A minibinder against a bacterial ArsR family regulator

The target was a bacterial transcriptional regulator of the ArsR family.

Target sequence: MNQEICQVNLIHEECVAAAQQQMPQLATIEQLATVYKLLGEPSRLKIMLSLRTCEMCVCDLAAMLDSTPSAISHQLKLLRISGLVQSRKKGKMVYYSLAKNSVQQMLLEGLNYAVEKKA

Starting binder sequence: SRRREIMKAAIAAAIGEMPELNSVSPETMEELILVLSLQGNKIIAESSPSTSDAEIDRLISNRAKAVLREYIEEDRADEAAEAAQ

The two are predicted to dock like this:
Amino acid sequence: MNQEICQVNLIHEECVAAAQQQMPQLATIEQLATVYKLLGEPSRLKIMLSLRTCEMCVCDLAAMLDSTPSAISHQLKLLRISGLVQSRKKGKMVYYSLAKNSVQQMLLEGLNYAVEKKA
Amino acid sequence: SRRREIMKAAIAAAIGEMPELNSVSPETMEELILVLSLQGNKIIAESSPSTSDAEIDRLISNRAKAVLREYIEEDRADEAAEAAQ
């Protein structure tokens, strides 16, 4: 037998069955992985974290991040298309915010992990 | 998986149809592909297992082209606004 690791003498069948039952479909897993890749870029993450505080326009974000409006606008286009941020018009201005409460919670949980002290 | 490969091919084909993207930096192109992959994975996740490969390809191709057209139009508008400074 060339695959001795596949000869597990004992598995915890109830735990494995529960995990299998809760496993999302592959496309959902790929979707989640892509979201994490998008958030893994620090400048995009800074934009997302700024939007947790309040709605902001491109100029607000450019000032906040010491960047150009053009650079911020490009990042916002990617984030909007991905469904992580949303926009609304107010007069001649466009304001951005996080698209859903779930995005807000994902950022908070990520911050909690990043600053978490070992228990 | 076969649907993931269909998605990758549909995205590549959509990008190839748009010469406006030829000047895009490698970094920006990676980011566009990432966003298009997110859109394609949403389509796959929302589709029935019985949905044909041809239909999956069509849905992802149409969405990718729509996203890329919007990106190109907004990028052109941003460049015009920046030049007017």
């Amino acid at each position: 037998m060339n695959q001795e690791i596949c000869q597990v003498n004992l598995i915890h069948e109830e735990c494995v069955a529960a995990a299998q039952q809760q496993m999302p479909q592959l496309a959902t897993i790929e979707q989640l992985a892509t979201v994490y890749k998008l958030l893994g870029e620090p400048s995009r993450l800074k934009i997302m974290l700024s939007l947790r505080t309040c709605e902001m326009c491109v100029c607000d974000l450019a000032a906040m991040l010491d960047s150009t409006p053009s650079a911020i606008s490009h990042q916002l286009k990617l984030l909007r298309i991905s469904g992580l941020v949303q926009s609304r018009k107010k007069g001649k201005m466009v304001y951005y915010s996080l698209a859903k409460n779930s995005v807000q919670q994902m950022l908070l949980e990520g911050l909690n992990y990043a600053v978490e002290k070992k228990a | 998986s076969r649907r993931r490969e269909i998605m990758k091919a549909a995205i590549a084909a959509a990008i190839g149809e748009m010469p406006e993207l030829n000047s895009v930096s490698p970094e920006t192109m990676e980011e566009l592909i990432l966003v298009l992959s997110l859109q394609g994975n949403k389509i796959i996740a929302e589709s029935s297992p019985s949905t044909s490969d041809a239909e999956i390809d069509r849905l992802i191709s149409n969405r990718a082209k729509a996203v890329l057209r919007e990106y190109i139009e907004e990028d052109r508008a941003d460049e015009a606004a920046e030049a007017a400074q």

All structures and outcomes here were predicted by computation, and none was measured experimentally.

The first edit modeled in the binder was Glu31Lys, and it appeared to impair binding severely relative to the parent, here the starting design. Glu31, on helix 2, had formed a salt bridge with target Arg44 and rested against target Leu78. The variant could not be placed reliably, but a lysine there would probably face repulsion from the arginine.

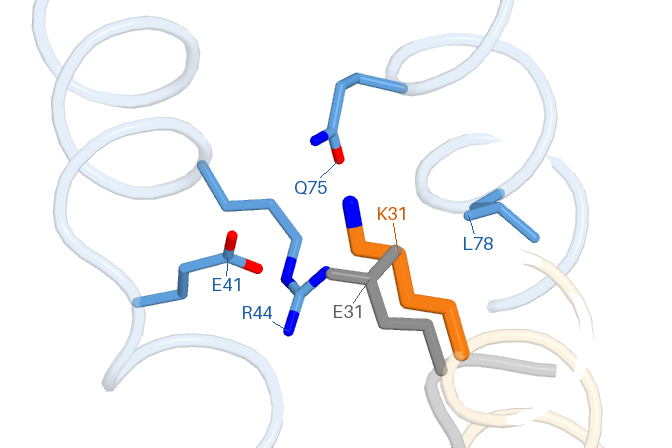
Glu31Lys, with the old side chain in gray, the new one in orange, and target Glu41, Arg44, Gln75 and Leu78 in blue. Here and below, any dashes link polar atoms that lie close in one sampled model; a bond that most other predictions lack is treated as absent in the text.

When Arg4Val was introduced, binding was predicted to stay about the same. This helix 1 position gave up its salt bridge and packing with target Glu30 and touched target Leu26 instead. The bridge seemed dispensable or replaceable, and the parent was kept.

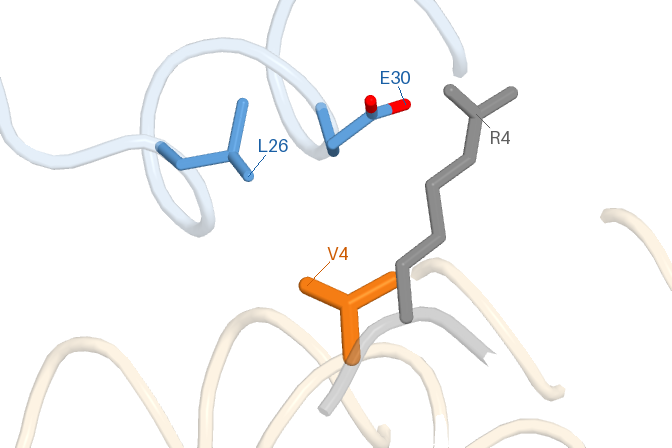
Arg4Val with target Leu26 and Glu30.

With Asp75Lys introduced on helix 3, the computed affinity held roughly steady. The aspartate had paired with target Lys77, which the lysine only grazed. The reversal may have been tolerated because binder Asp78 still offered Lys77 a negative partner.

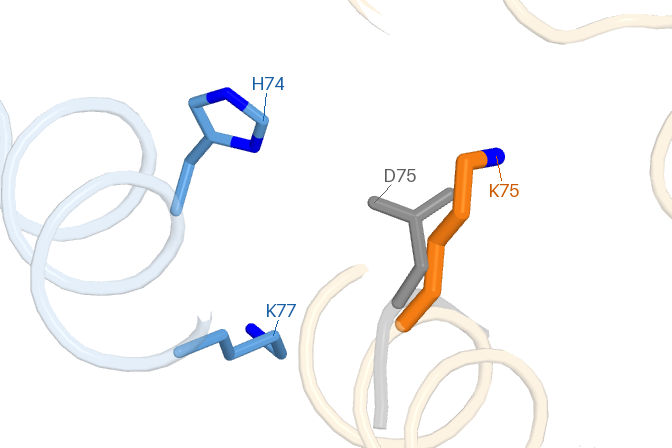
Asp75Lys with target His74 and Lys77.

Tyr71His, compared with the parent, gave weaker predicted binding. The tyrosine, on helix 3, had lain against target Lys77. Histidine's smaller, more polar ring might cover the lysine's hydrocarbon stem less well, although no dependable structure emerged to show this.

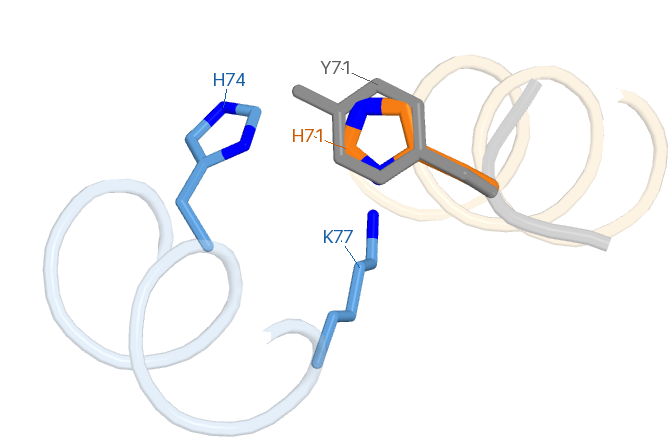
Tyr71His with target His74 and Lys77.

The variant combining Arg4Tyr, Val35Trp, Gln39Leu and Lys42Tyr was predicted to be affinity-lowering. In the parent, Arg4 paired with target Glu30, Val35 nestled among target Leu78, Ile81 and Ser82, Gln39 hydrogen-bonded to the backbone of target Ile81, and Lys42 touched target Gln31. The variant's placement was uncertain. Crowding by tryptophan was plausible, but no single edit could be blamed.

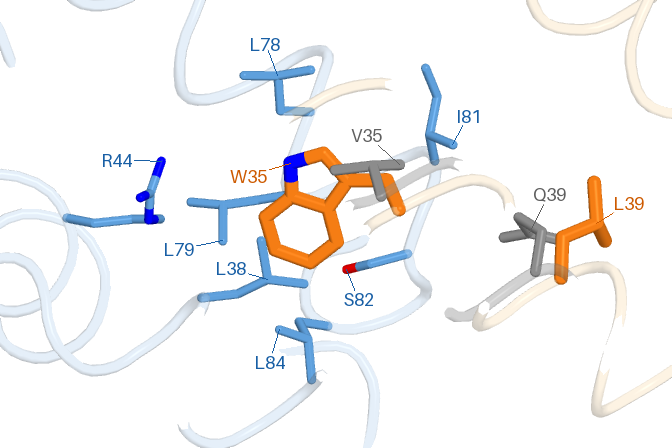
Val35Trp and Gln39Leu with target residues including Leu38, Leu78, Ile81 and Ser82.

Glu82Gln in the binder left predicted binding essentially as it was. The glutamate, near the end of helix 3, had only brushed target Ser70, and glutamine made no lasting contact, so there was apparently little to lose. The starting design remained the parent.

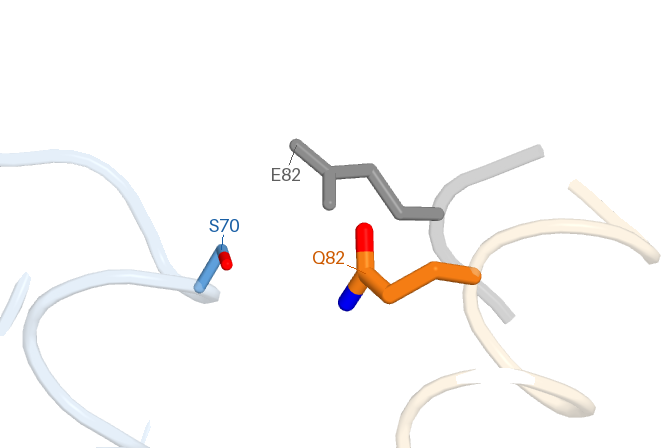
Glu82Gln with target Ser70.

The next edit modeled was Glu74Leu, and it appeared to enhance binding greatly. On helix 3, Glu74 had touched target Lys77 and formed a salt bridge with target Arg80. Leucine packed against both, and binder Glu70 gained contact with target Ile81, although binder Arg4 and Val35 lost some packing. Lysine and arginine carry their charges on long hydrocarbon stems, and covering these may have been worth more than an exposed charge pair. This variant became the parent.

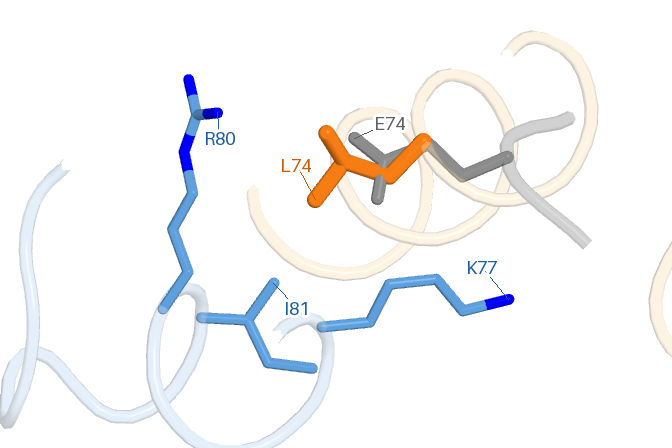
Glu74Leu with target Lys77, Arg80 and Ile81.

When Asn41Arg was introduced on helix 2, binding was predicted to weaken. Asparagine had touched target Glu30. Arginine added a salt bridge to it, packing against target Gln31 and a hydrogen bond to target Thr34, while binder Leu38 lost contact with Gln31. The added contacts did not explain the decline; the cost of confining a long, charged side chain or disturbing its neighbor may have outweighed them.

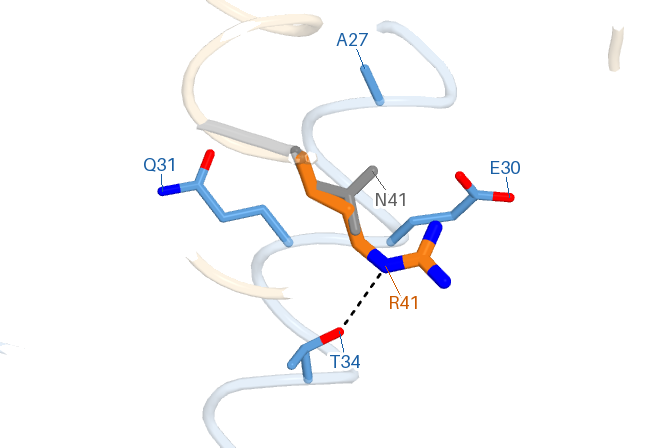
Asn41Arg with target Ala27, Glu30, Gln31 and Thr34.

With Glu20Gln, Asn41Gln, Asp57Lys and Asp75Val introduced together, the computed affinity rose. Binder positions 20, in a loop, and 57, on helix 3, made no stable target contact before or after. Gln41 kept contact with target Glu30, reached target Gln31 and hydrogen-bonded to target Thr34, much as arginine had, but with a shorter, neutral side chain. Val75 replaced the salt bridge to target Lys77 with packing, while binder Leu38 lost contact with target Ser82. Positions 41 and 75 were the likelier contributors, though neither edit was tested alone. All four passed into the new parent.

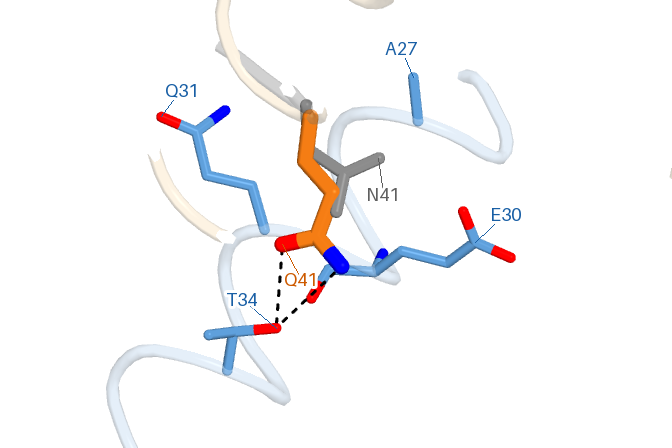
Asn41Gln with target Ala27, Glu30, Gln31 and Thr34.

Lys57Asp, set against this parent, was about equivalent in predicted binding. It restored the starting residue, and neither side chain engaged the target, suggesting that position 57 had added little to the preceding gain. The parent kept Lys57.

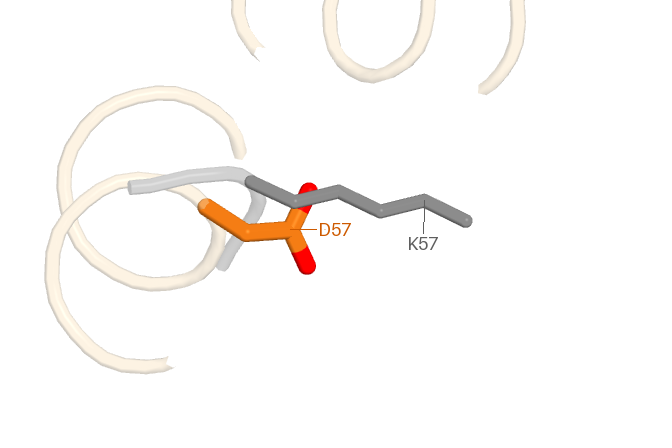
Lys57Asp, with no target residue near enough to draw.

Variant Asp78Asn was predicted to be strongly affinity-lowering. Asp78, on helix 3, had hydrogen-bonded to target Ser73 and formed a salt bridge with target Lys77. Asparagine lost both and touched target Ser70, while contacts shifted along helix 2. Because the two side chains are similar in size, the charge probably mattered, perhaps especially now that binder position 75 no longer supplied an acid.

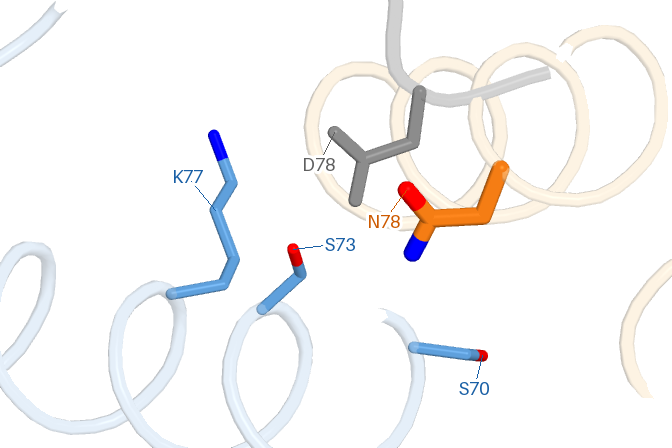
Asp78Asn with target Ser70, Ser73 and Lys77.

Pro26Asp in the binder left modeled binding about where it was. Neither residue, early in helix 2, made a persistent contact with the target, which fitted the lack of effect. The proline stayed.

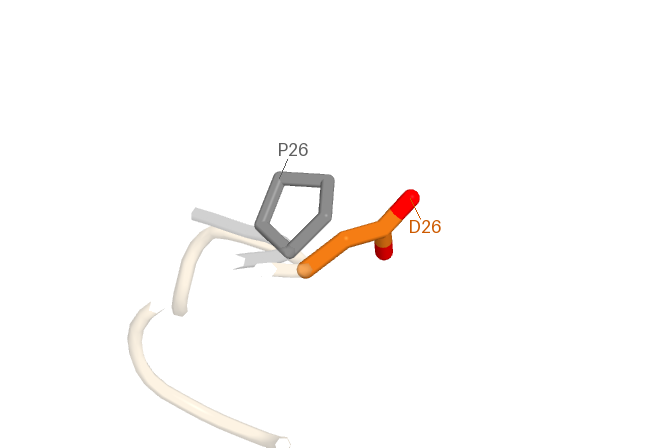
Pro26Asp, with no target residue near enough to draw.

Val35Leu was modeled next, and it appeared to impair binding severely. Valine had sat against target Ile81 and Ser82, and leucine reached target Leu38 and Leu78 as well. Amid other shifts, however, binder Leu32 lost target Leu78, binder Lys42 lost target Gln31, and binder Ala45 lost its backbone hydrogen bond to target Gln25. The larger side chain may have wedged helix 2 out of its close fit.

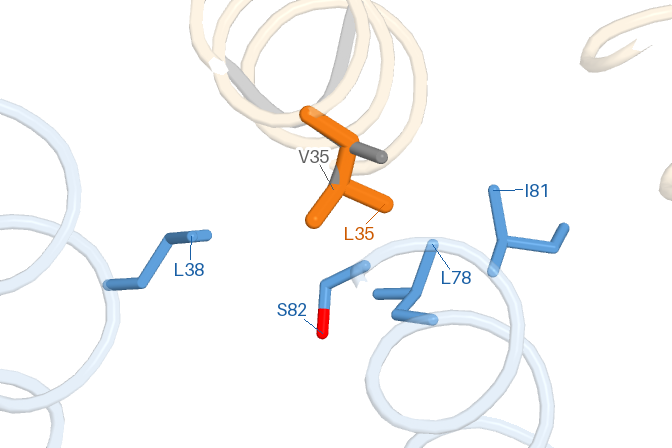
Val35Leu with target Leu38, Leu78, Ile81 and Ser82.

When Leu34Ala was introduced, binding was predicted to weaken sharply. This helix 2 leucine had packed against target Thr34, Lys37 and Leu38, whereas alanine scarcely reached the threonine and leucine. Binder Ala45 again lost its backbone hydrogen bond. Trimming the side chain to a methyl group probably left a gap in the hydrophobic packing.

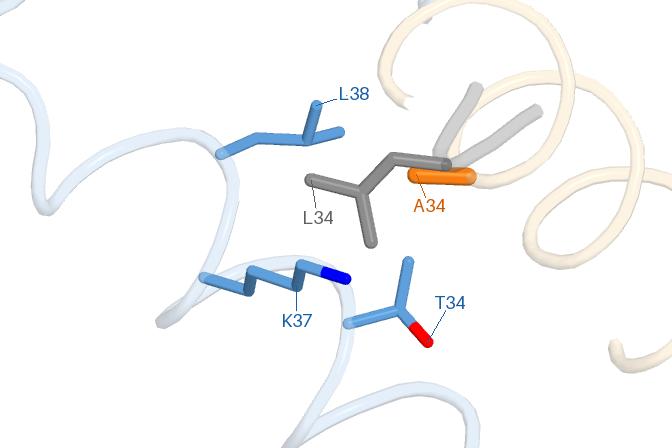
Leu34Ala with target Thr34, Lys37 and Leu38.

With Arg4Ser introduced, the predicted affinity held about steady. Serine lost the salt bridge to target Glu30 and only skimmed that residue. As with valine earlier, this suggested that the bridge contributed little. The parent retained Arg4.

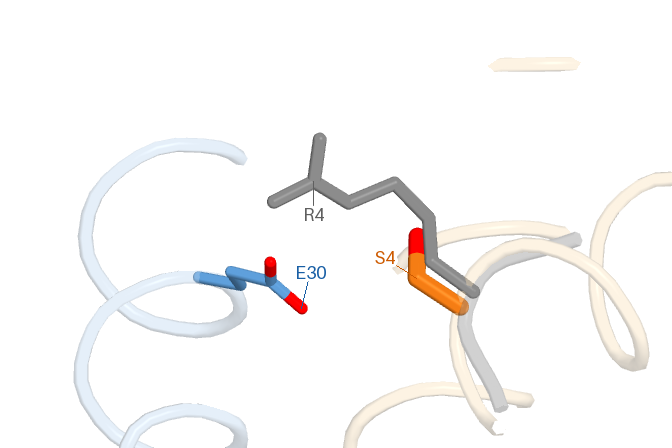
Arg4Ser with target Glu30.

Gln39His, compared with the parent, gave stronger predicted binding. Both residues hydrogen-bonded from helix 2 to the backbone of target Ile81, so the contacts did not explain the gain. Histidine, being less flexible, might make that bond at a lower cost in lost motion. The edit was carried forward.

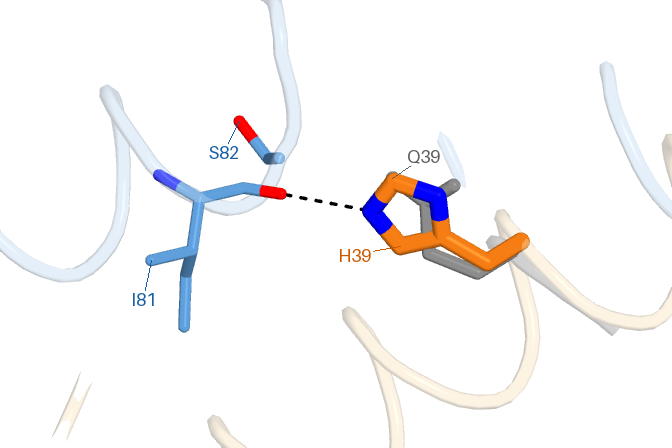
Gln39His with target Ile81 and Ser82.

The variant combining Arg4Pro, Leu34Arg, Ala45Ser and Asp78Ile was predicted to be strongly affinity-lowering. Pro4 lost target Glu30, and Arg34 lost target Thr34 while bringing a positive charge beside target Lys37 and Leu38. Ser45 hydrogen-bonded to target Gln31, but the backbone bond to target Gln25 disappeared. Ile78 touched target Ser73 and Lys77 without aspartate's polar bonds. Earlier single edits made positions 34 and 78 the main suspects, though the effects could not be separated.

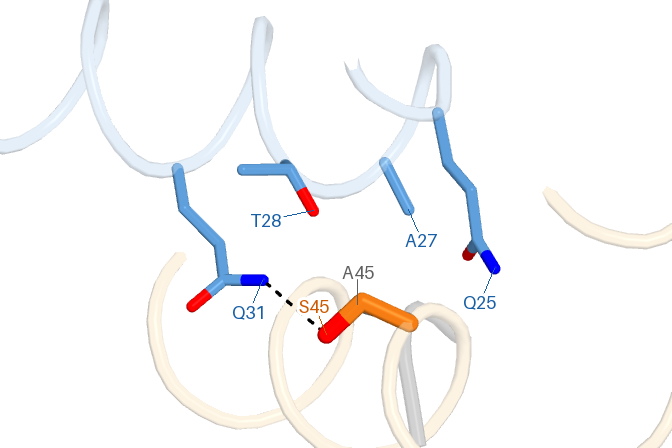
Ala45Ser with target Gln25, Ala27, Thr28 and Gln31.

Glu31Asn, Gln41Met, Ala45Gly and Leu74Val together in the binder greatly weakened predicted binding. Asn31 still touched target Leu78 but lost the salt bridge to target Arg44. Met41 kept its packing but exchanged the hydrogen bond to target Thr34 for a backbone bond to target Gln31. Gly45 hardly met target Gln25 and Ala27, while Val74 stayed against target Lys77 and Arg80. The lost bridge echoed Glu31Lys, but any of the four edits could have contributed.

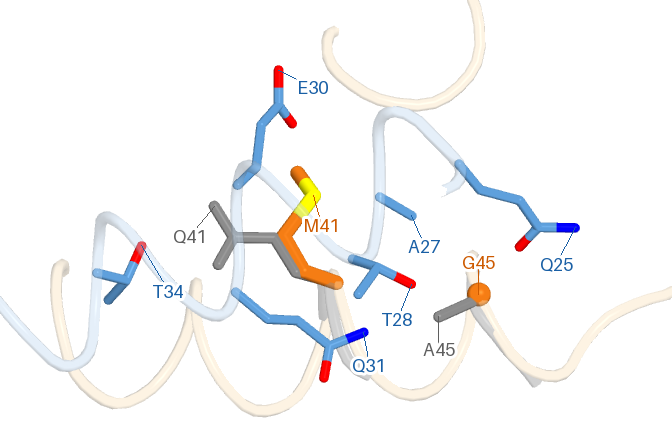
Gln41Met and Ala45Gly with target residues including Gln25, Ala27, Glu30, Gln31 and Thr34.

The best design overall carried Glu20Gln, Gln39His, Asn41Gln, Asp57Lys, Glu74Leu and Asp75Val. It was predicted to bind far better than the start, and its interface was modeled with confidence.

Final binder sequence: SRRREIMKAAIAAAIGEMPQLNSVSPETMEELILVLSLHGQKIIAESSPSTSDAEIKRLISNRAKAVLREYIELVRADEAAEAAQ

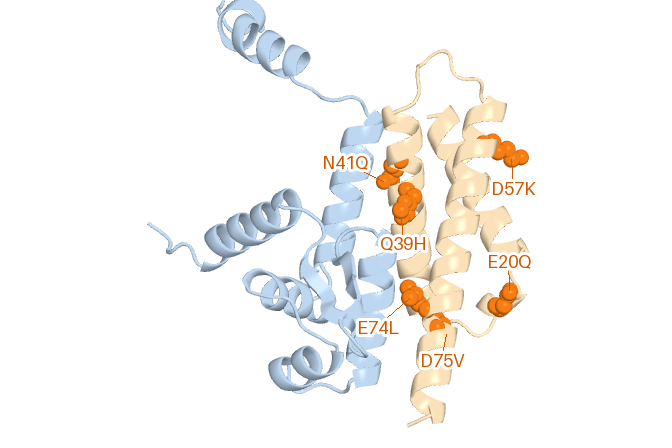
The final complex, with the target in pale blue, the binder in pale orange and side chains differing from the start as orange spheres.

Against this target, the predictions favored an interface carried by binder helices 2 and 3. On helix 2, they favored an acid at position 31 facing target Arg44, a substantial hydrophobic side chain at 34, compact valine at 35, and histidine at 39 bonding to the backbone of target Ile81. On helix 3, they favored Tyr71 and Leu74 around target Lys77, with the leucine also covering target Arg80, and Asp78 bonding to target Ser73 and Lys77. Neutral Gln41 and nonpolar Val75 were supported only as part of a group, while binder positions 4, 26, 57 and 82 tolerated the single edits tried. The predictions argued against reversing the charge at 31, shrinking 34, enlarging 35, placing arginine at 41 or histidine at 71, and removing the acid at 78.